The target was an ABM domain-containing protein from an Oscillospiraceae bacterium.

Target sequence: MYNIYVVFKCFEGKREAFIERVKKEGIVDAVRSEDGCYMYDYYFSEKDPNELLLIEKWETKRHQEIHIAQPHMAKLREFKNDYIESTALGEFEIK

Starting binder sequence: SELEEFAKVSDRDEAIQILTDLIEELEDIVEEYKSNKLKLYDKLAEQIYAIITLMNVYEERGVLSEEELDKLMAYYDEAMADIKADLT

Here is the predicted structure of the unmutated complex.
């Protein structure tokens, strides 16, 4: 299992709008339908209204690399920077 | 297609060289992507897809071992390191 966490710093007032946009564009459903996708879920920061966490779980790292090359990810890139100021990524394991 | 021709390769050293060359090319594409993100995303996506698809094919056909593929994946990760968060 390949697990990553993604921390988005959203522009002020844009966090919820970003989630609504990715759902509206069908991106979330498309990712969750990808081969090897076990989890693709968003979580709001309790303390920071501009911080958004994404947890991804993939069968393998190669599944996640194929995912970033998909057409629906190209669609995300078209608008992501209107909502997201910065993105940080980390890997994790469940012990 | 060129990807289909690469996928037919059965020689270990040739398969390693093909993937090494594609990853070297990926490094160049990544550098161009940093300066012009919108115009080069499709080229970047095509290169990623080709590299990972060949790794899967060579593993399934037994052309490359897990150890050989892990070394190539490490090189791929180094090439992608600066931009992977941006693509996510």
């Amino acid at each position: 299992m390949y697990n990553i966490y993604v921390v988005f710093k959203c522009f002020e007032g844009k966090r919820e709008a970003f989630i609504e946009r990715v759902k509206k564009e069908g991106i979330v459903d498309a990712v969750r339908s990808e081969d090897g996708c076990y989890m693709y879920d968003y979580y709001f920061s309790e303390k920071d209204p501009n911080e958004l966490l994404l947890i991804e779980k993939w069968e393998t790292k190669r599944h996640q690399e194929i995912h970033i090359a998909q057409p629906h990810m190209a669609k995300l890139r078209e608008f992501k920077n209107d909502y997201i100021e910065s993105t940080a990524l980390g890997e994790f394991e469940i012990k | 297609s060129e990807l289909e021709e690469f996928a037919k390769v059965s020689d270990r050293d040739e398969a390693i060289q093909i993937l090494t060359d594609l990853i070297e090319e990926l490094e160049d594409i990544v550098e161009e992507y940093k300066s012009n993100k919108l115009k080069l995303y499709d080229k970047l996506a095509e290169q990623i897809y080709a590299i990972i698809t060949l790794m899967n094919v060579y593993e399934e056909r037994g052309v490359l071992s897990e150890e050989e593929l892990d070394k190539l994946m490490a090189y791929y990760d180094e090439a992608m390191a600066d931009i992977k968060a941006d693509l996510t």

All structures here were modelled, and the effect of each change was judged by comparing predicted interfaces, with nothing measured in the laboratory.

The first mutant, D77Y, had weaker predicted binding than the starting design, which served as the initial reference. In helix 4 of the binder, D77 had formed a salt bridge with target K61 while lying near the similarly charged target E65. Tyrosine removed that possible repulsion, lay against both residues and made a hydrogen bond to E65, but it could not replace the ion pair. Binder M73 also lost touch with K61, and binder K84 lost its hydrogen bond to target Y2. The charge pairing with K61 was probably worth more than the new contacts of the ring.

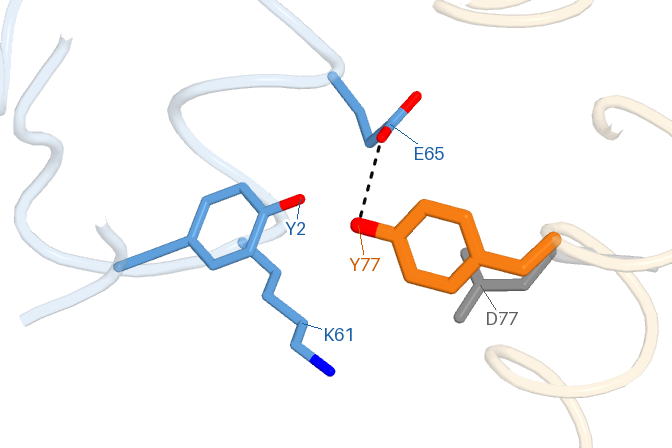
The D77Y site, with the old side chain in gray, the new one in orange and target residues Y2, K61 and E65 in blue. Throughout, dashed lines are the polar contacts of just the one model drawn; the text counts only contacts that most of the models share.

A85E, in the binder's C-terminal loop, left predicted binding essentially unchanged. The alanine had rested against target T87. The glutamate lay against target L89 instead and hydrogen-bonded to its backbone, while its own backbone bonded to target K80. Meanwhile, the bond from binder K84 to target Y2 disappeared. The loop seemed to have exchanged one set of contacts for another of similar value, and alanine was retained.

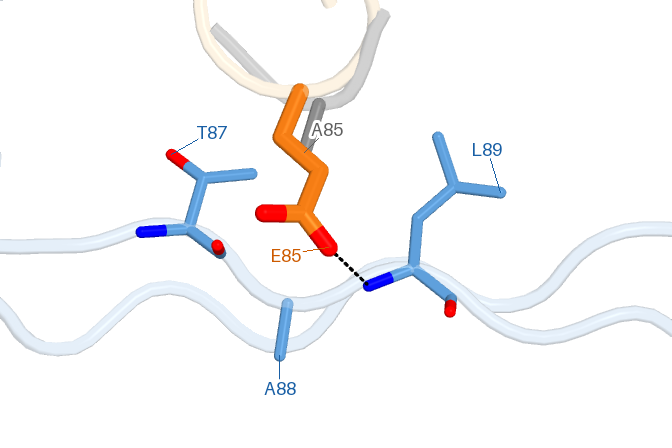
A85E beside target residues T87, A88 and L89.

At the next position in the loop, D86Y weakened predicted binding. D86 had made a hydrogen bond to target K80 through its backbone, and this survived the substitution. The tyrosine added a hydrogen bond and close contact with target N81, and binder Y41 gained a hydrogen bond to target R77. These gains did not account for the outcome. One possibility was that a negative charge suited the neighbourhood of target R77 and K80 better than a neutral ring did.

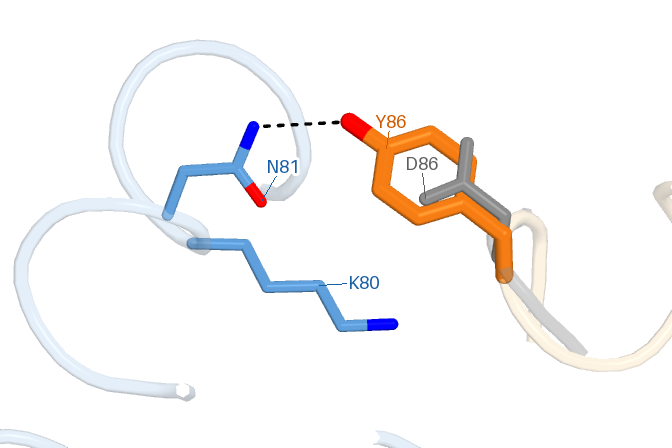
D86Y with target residues K80 and N81.

Predicted binding was much weaker with L38A. Neither leucine nor alanine at this position in helix 3 made a persistent contact with the target, so the interface offered no direct explanation. Shortening a leucine removes much of its hydrophobic surface, and the larger side chain may have supported the part of the binder that faced target R77.

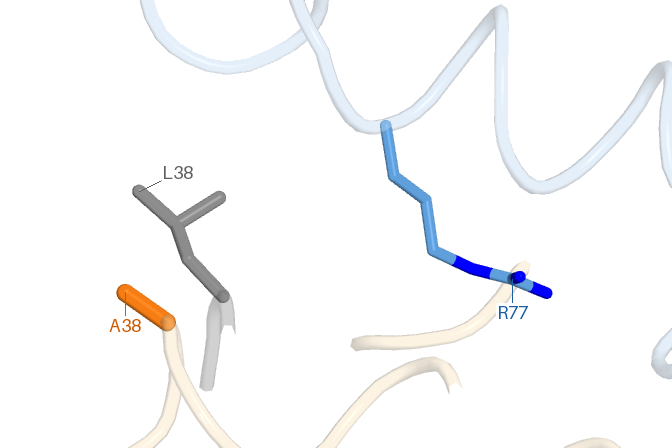
L38A and the nearby target residue R77.

L69F, in helix 4, also brought a large drop in predicted binding. The leucine had only grazed target R62, and the phenylalanine had no lasting contact with the target, although the backbone of binder M55 gained a hydrogen bond to R62. So slight a direct contact was unlikely to explain the drop. A broad, rigid ring may have fitted poorly in the space left for leucine and disturbed the arrangement of helices 3 and 4.

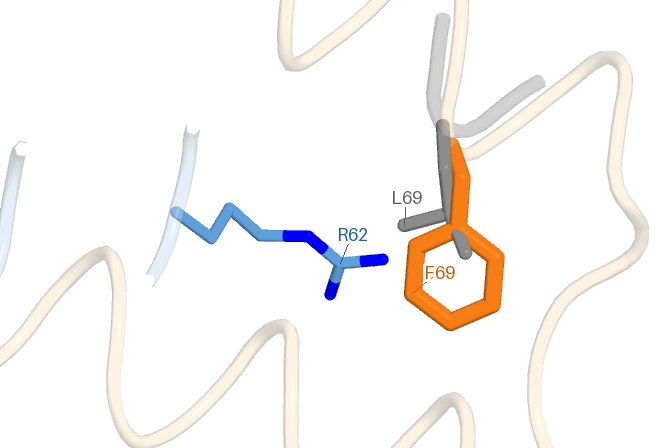
L69F shown with target R62.

The mutant D42A was predicted to bind far more weakly than the reference. This helix 3 position did not engage the target with either side chain, and no contacts changed elsewhere, which left the cause unresolved. The aspartate might have contributed through interactions within the binder or through longer-range electrostatics. As with L38A, the absence of a target contact had not made the residue dispensable.

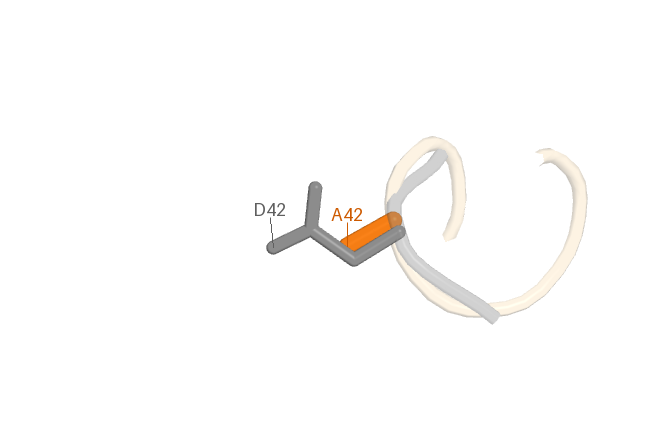
The D42A site, with no target residue close enough to be drawn.

Reversing a charge with K84E made predicted binding much weaker. From the C-terminal loop, K84 had hydrogen-bonded to target Y2 and Q64, formed a salt bridge with E65 and lain against L89, although it also came near the positive K61. Glutamate kept the L89 contact but lost the hydrogen bonds and placed a negative charge beside E65. Among other shifts, binder M73 moved from target R62 to E65, and binder T88 left target L89. The likeliest reading was that this site called for a positive hydrogen-bond donor, even with K61 nearby.

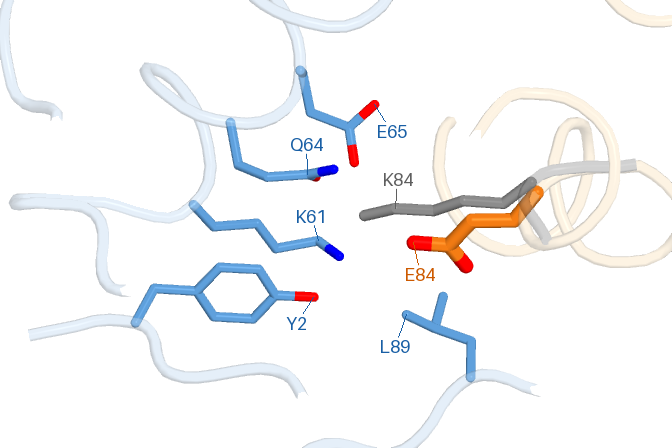
K84E among target residues Y2, K61, Q64, E65 and L89.

With N36D, predicted binding was stronger, and this mutant became the reference. Position 36, in the loop preceding helix 3, did not contact the target as either asparagine or aspartate. The new interactions appeared at binder D86, which gained a salt bridge and a backbone hydrogen bond with target R77. Since the change added a negative charge with little alteration in shape, it may have acted through electrostatics or by adjusting the loop. Any such effect was indirect.

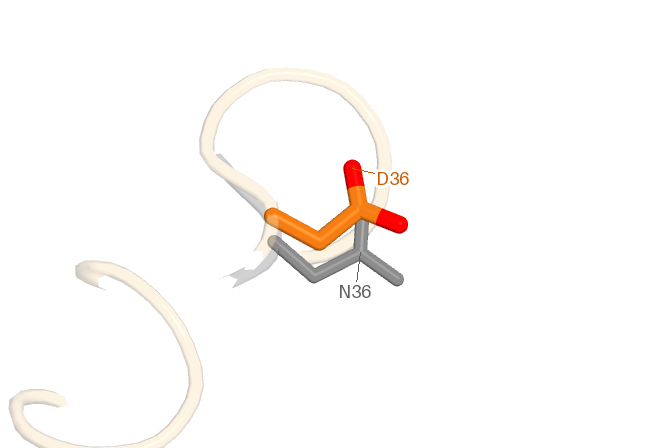
The N36D site, with no target residue near enough to appear.

Y33T, made on this new reference, sharply weakened predicted binding. From helix 2, Y33 had made a hydrogen bond to target R77. Threonine also carries a hydroxyl group, but on a much shorter side chain, and it no longer engaged the target. Binder Y41 lost its contact with target A74 and its hydrogen bond to the backbone of I68, while binder D86 lost its backbone bond to R77. Binder L87 did come to lie against R77. The reach and bulk of the tyrosine appeared to help organise this whole edge of the interface.

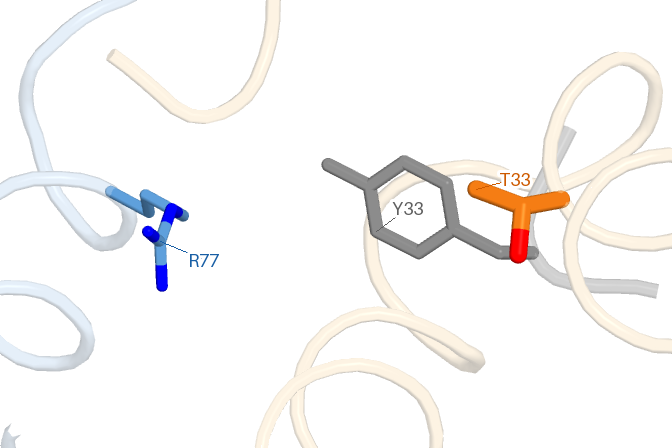
Y33T in relation to target R77.

T53L made no appreciable difference to predicted binding and was not kept. The threonine in helix 3 had been only marginally in touch with target I66, and leucine, though larger and more hydrophobic, formed no regular contact. Binder T88 lost its contact with target L89, and the salt bridge from binder D86 to target R77 disappeared. That the bridge could go at no evident cost suggested that it was not the whole explanation for the effect of N36D.

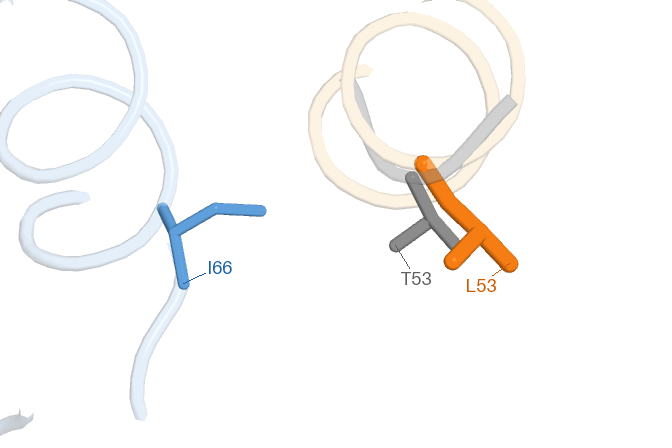
T53L alongside target I66.

Much weaker binding was predicted for L87H. Near the end of the binder, L87 had made a hydrophobic contact with target I68, whereas histidine lay against target R77 instead. The preceding loop residues lost contacts too: binder K84 with target L89, binder A85 with target T87, and binder D86 with R77, its salt-bridge partner. The leucine probably anchored the tail on a nonpolar patch that was less suited to a polar imidazole ring.

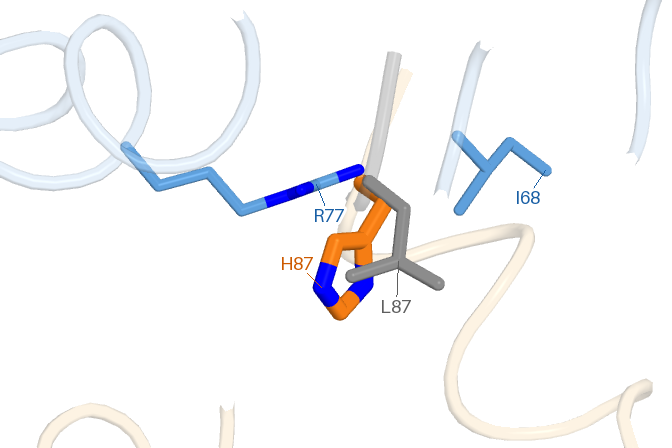
L87H with target residues I68 and R77.

I83Y strengthened predicted binding and was carried forward with N36D as the new reference. Neither side chain at this loop position contacted the target consistently, but the surrounding interface shifted. Binder A85 gained a backbone hydrogen bond to target K80, binder L87 came against target R77, and binder I48 moved from target A69 to E65. Binder Y41 gave up its contacts with target A74 and the backbone of I68. The tyrosine may have altered how the tail sat against the rest of the binder, though no single contact could be credited with the gain.

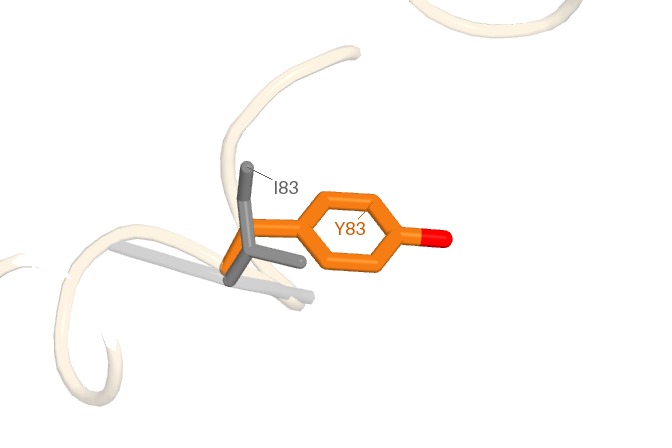
The I83Y site, where no target residue is close enough to be shown.

Against this reference, Y76R gave far weaker predicted binding. Y76, in helix 4, had both lain against target E65 and hydrogen-bonded to it. Arginine formed a salt bridge with E65, but gave up the packing of the ring and brought a positive charge close to target K61. Binder I48, M55 and K84 lost contacts with target E65, R62 and I68, respectively, while binder L38 and A85 gained contacts with target R77 and A88. Where opposite charges sat so close together on the target, a neutral aromatic donor seemed the better partner at this position.

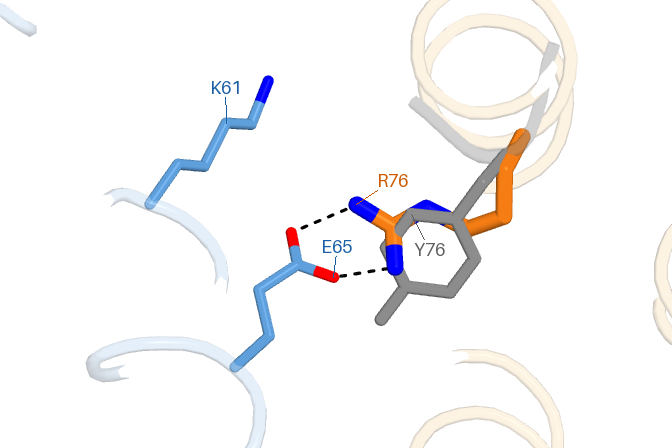
Y76R next to target residues K61 and E65.

D86Y was then tested on the reference containing N36D+I83Y, and predicted binding was again weaker. As before, the backbone bond to target K80 persisted, and the tyrosine touched and hydrogen-bonded to target N81. This time binder I48 also gained contacts with target I68 and A69. The same outcome in both backgrounds supported a preference for aspartate over tyrosine, perhaps for its charge or its influence on the loop, which the contacts themselves did not reveal.

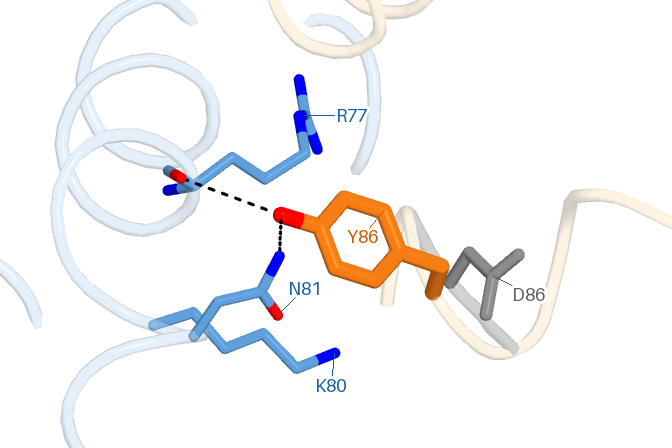
D86Y near target residues R77, K80 and N81.

Predicted binding stayed about the same with S65T. Binder position 65 lay in the loop leading into helix 4 and did not engage the target in either form, and the only gain was a contact between binder I48 and target A69. Threonine preserves the hydroxyl of serine and adds just a methyl group, which was probably easy to accommodate here. The reference kept its serine.

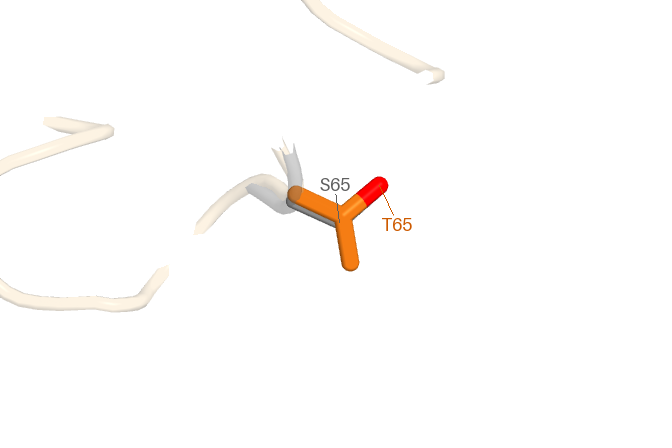
The S65T site, with no target residue within drawing range.

E5R, a charge reversal in helix 1, likewise had no clear effect on predicted binding and was set aside. Neither residue reached the target. The contact with target I68 was lost by binder K84 and gained by binder I48. The contrast with K84E suggested that the cost of reversing a charge depended on its local partners more than on the binder's net charge.

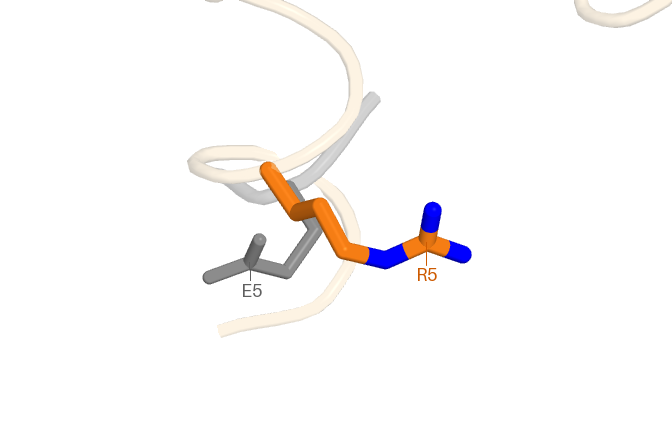
The E5R site, with no target residue nearby to draw.

I48W weakened predicted binding greatly. In the reference, I48 in helix 3 had rested against target E65. Tryptophan kept that contact, extended to target I68 and made hydrogen bonds to E65, including its backbone. Along the same binder helix, however, A45 lost touch with target A69 and M55 with target R62. The bulky indole may have propped the helix away from the target, improving its own contacts at the expense of the overall fit.

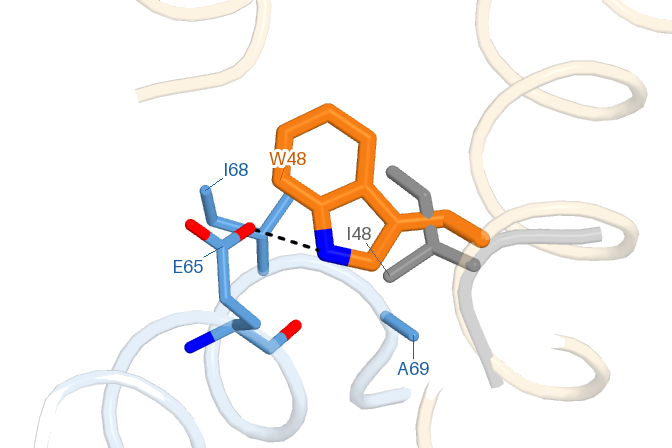
I48W with target residues E65, I68 and A69.

The mutant E68D matched the reference in predicted binding and did not replace it. This helix 4 position had no sustained contact with the target before or after the change, and the rest of the interface was unaltered. Shortening the side chain while keeping its charge appeared to matter little here.

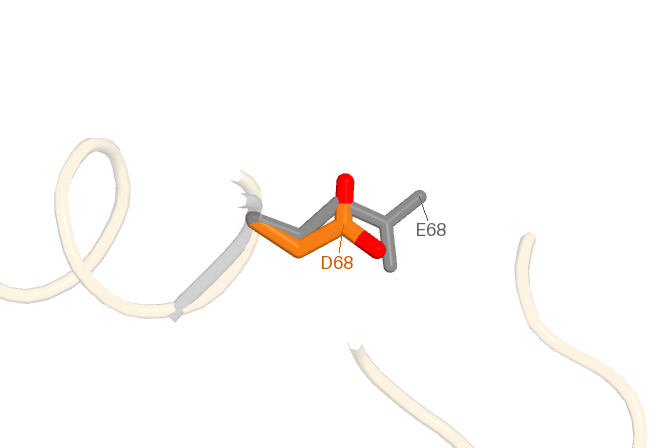
The E68D site, with no target residue close enough to include.

With I52M, predicted binding was roughly unchanged, so isoleucine stayed. I52 lay in helix 3 against target R62, E65 and I66, and methionine contacted the same residues. The backbone bond from binder D86 to target K80 was lost without evident penalty. A flexible nonpolar side chain of similar size could apparently cover I66 and the aliphatic portions of the charged residues just as well.

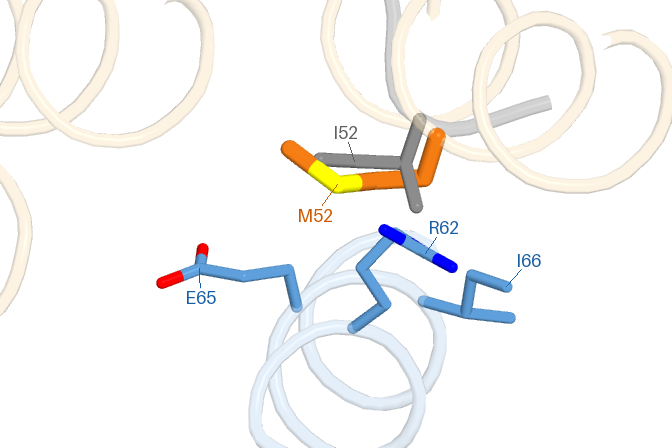
I52M against target residues R62, E65 and I66.

The best design overall carried N36D+I83Y. Its interface was modelled with confidence, and its predicted binding was much stronger than that of the starting design, although neither changed residue made a persistent contact with the target.

Final binder sequence: SELEEFAKVSDRDEAIQILTDLIEELEDIVEEYKSDKLKLYDKLAEQIYAIITLMNVYEERGVLSEEELDKLMAYYDEAMADYKADLT

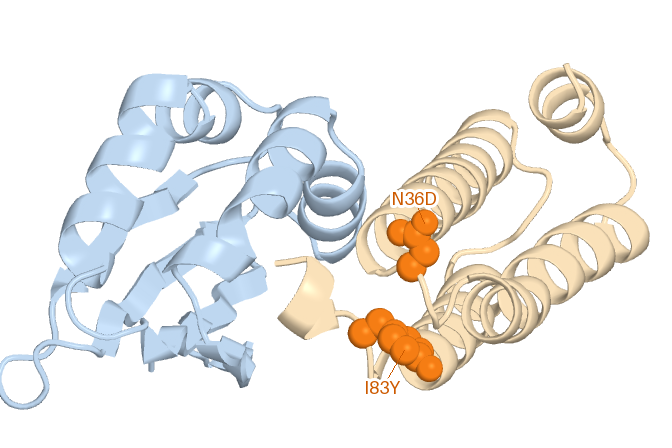
The final complex, with the target in pale blue, the binder in pale orange and the side chains that differ from the start as orange spheres.

The predictions favored a binder that covered the target's helical surface from K61 to A69 with closely fitting side chains. On binder helix 3, this meant isoleucine rather than tryptophan at 48 and a medium-sized nonpolar residue, isoleucine or methionine, at 52. Binder A45, Y49 and M55 extended that surface, and N56 and E59 supplied polar partners for target R62, though none of these was varied. Around target K61 and E65, the preferred binder residues were a neutral tyrosine at 76, an aspartate at 77 and a lysine at 84. Toward target I68, R77 and K80, the models favored a leucine at 87, an aspartate at 86 and a long hydrogen-bonding tyrosine at 33.

Away from direct contact, the predictions favored D36 and Y83 and the retention of L38, D42 and L69 in the binder, while positions 5, 53, 65 and 68, like 85 in the tail, tolerated the changes tried. They argued against reversing the charge at 84, placing a positive residue at 76, putting a polar ring at 87, or adding aromatic bulk at 48, 69, 77 or 86, even where it brought new hydrogen bonds.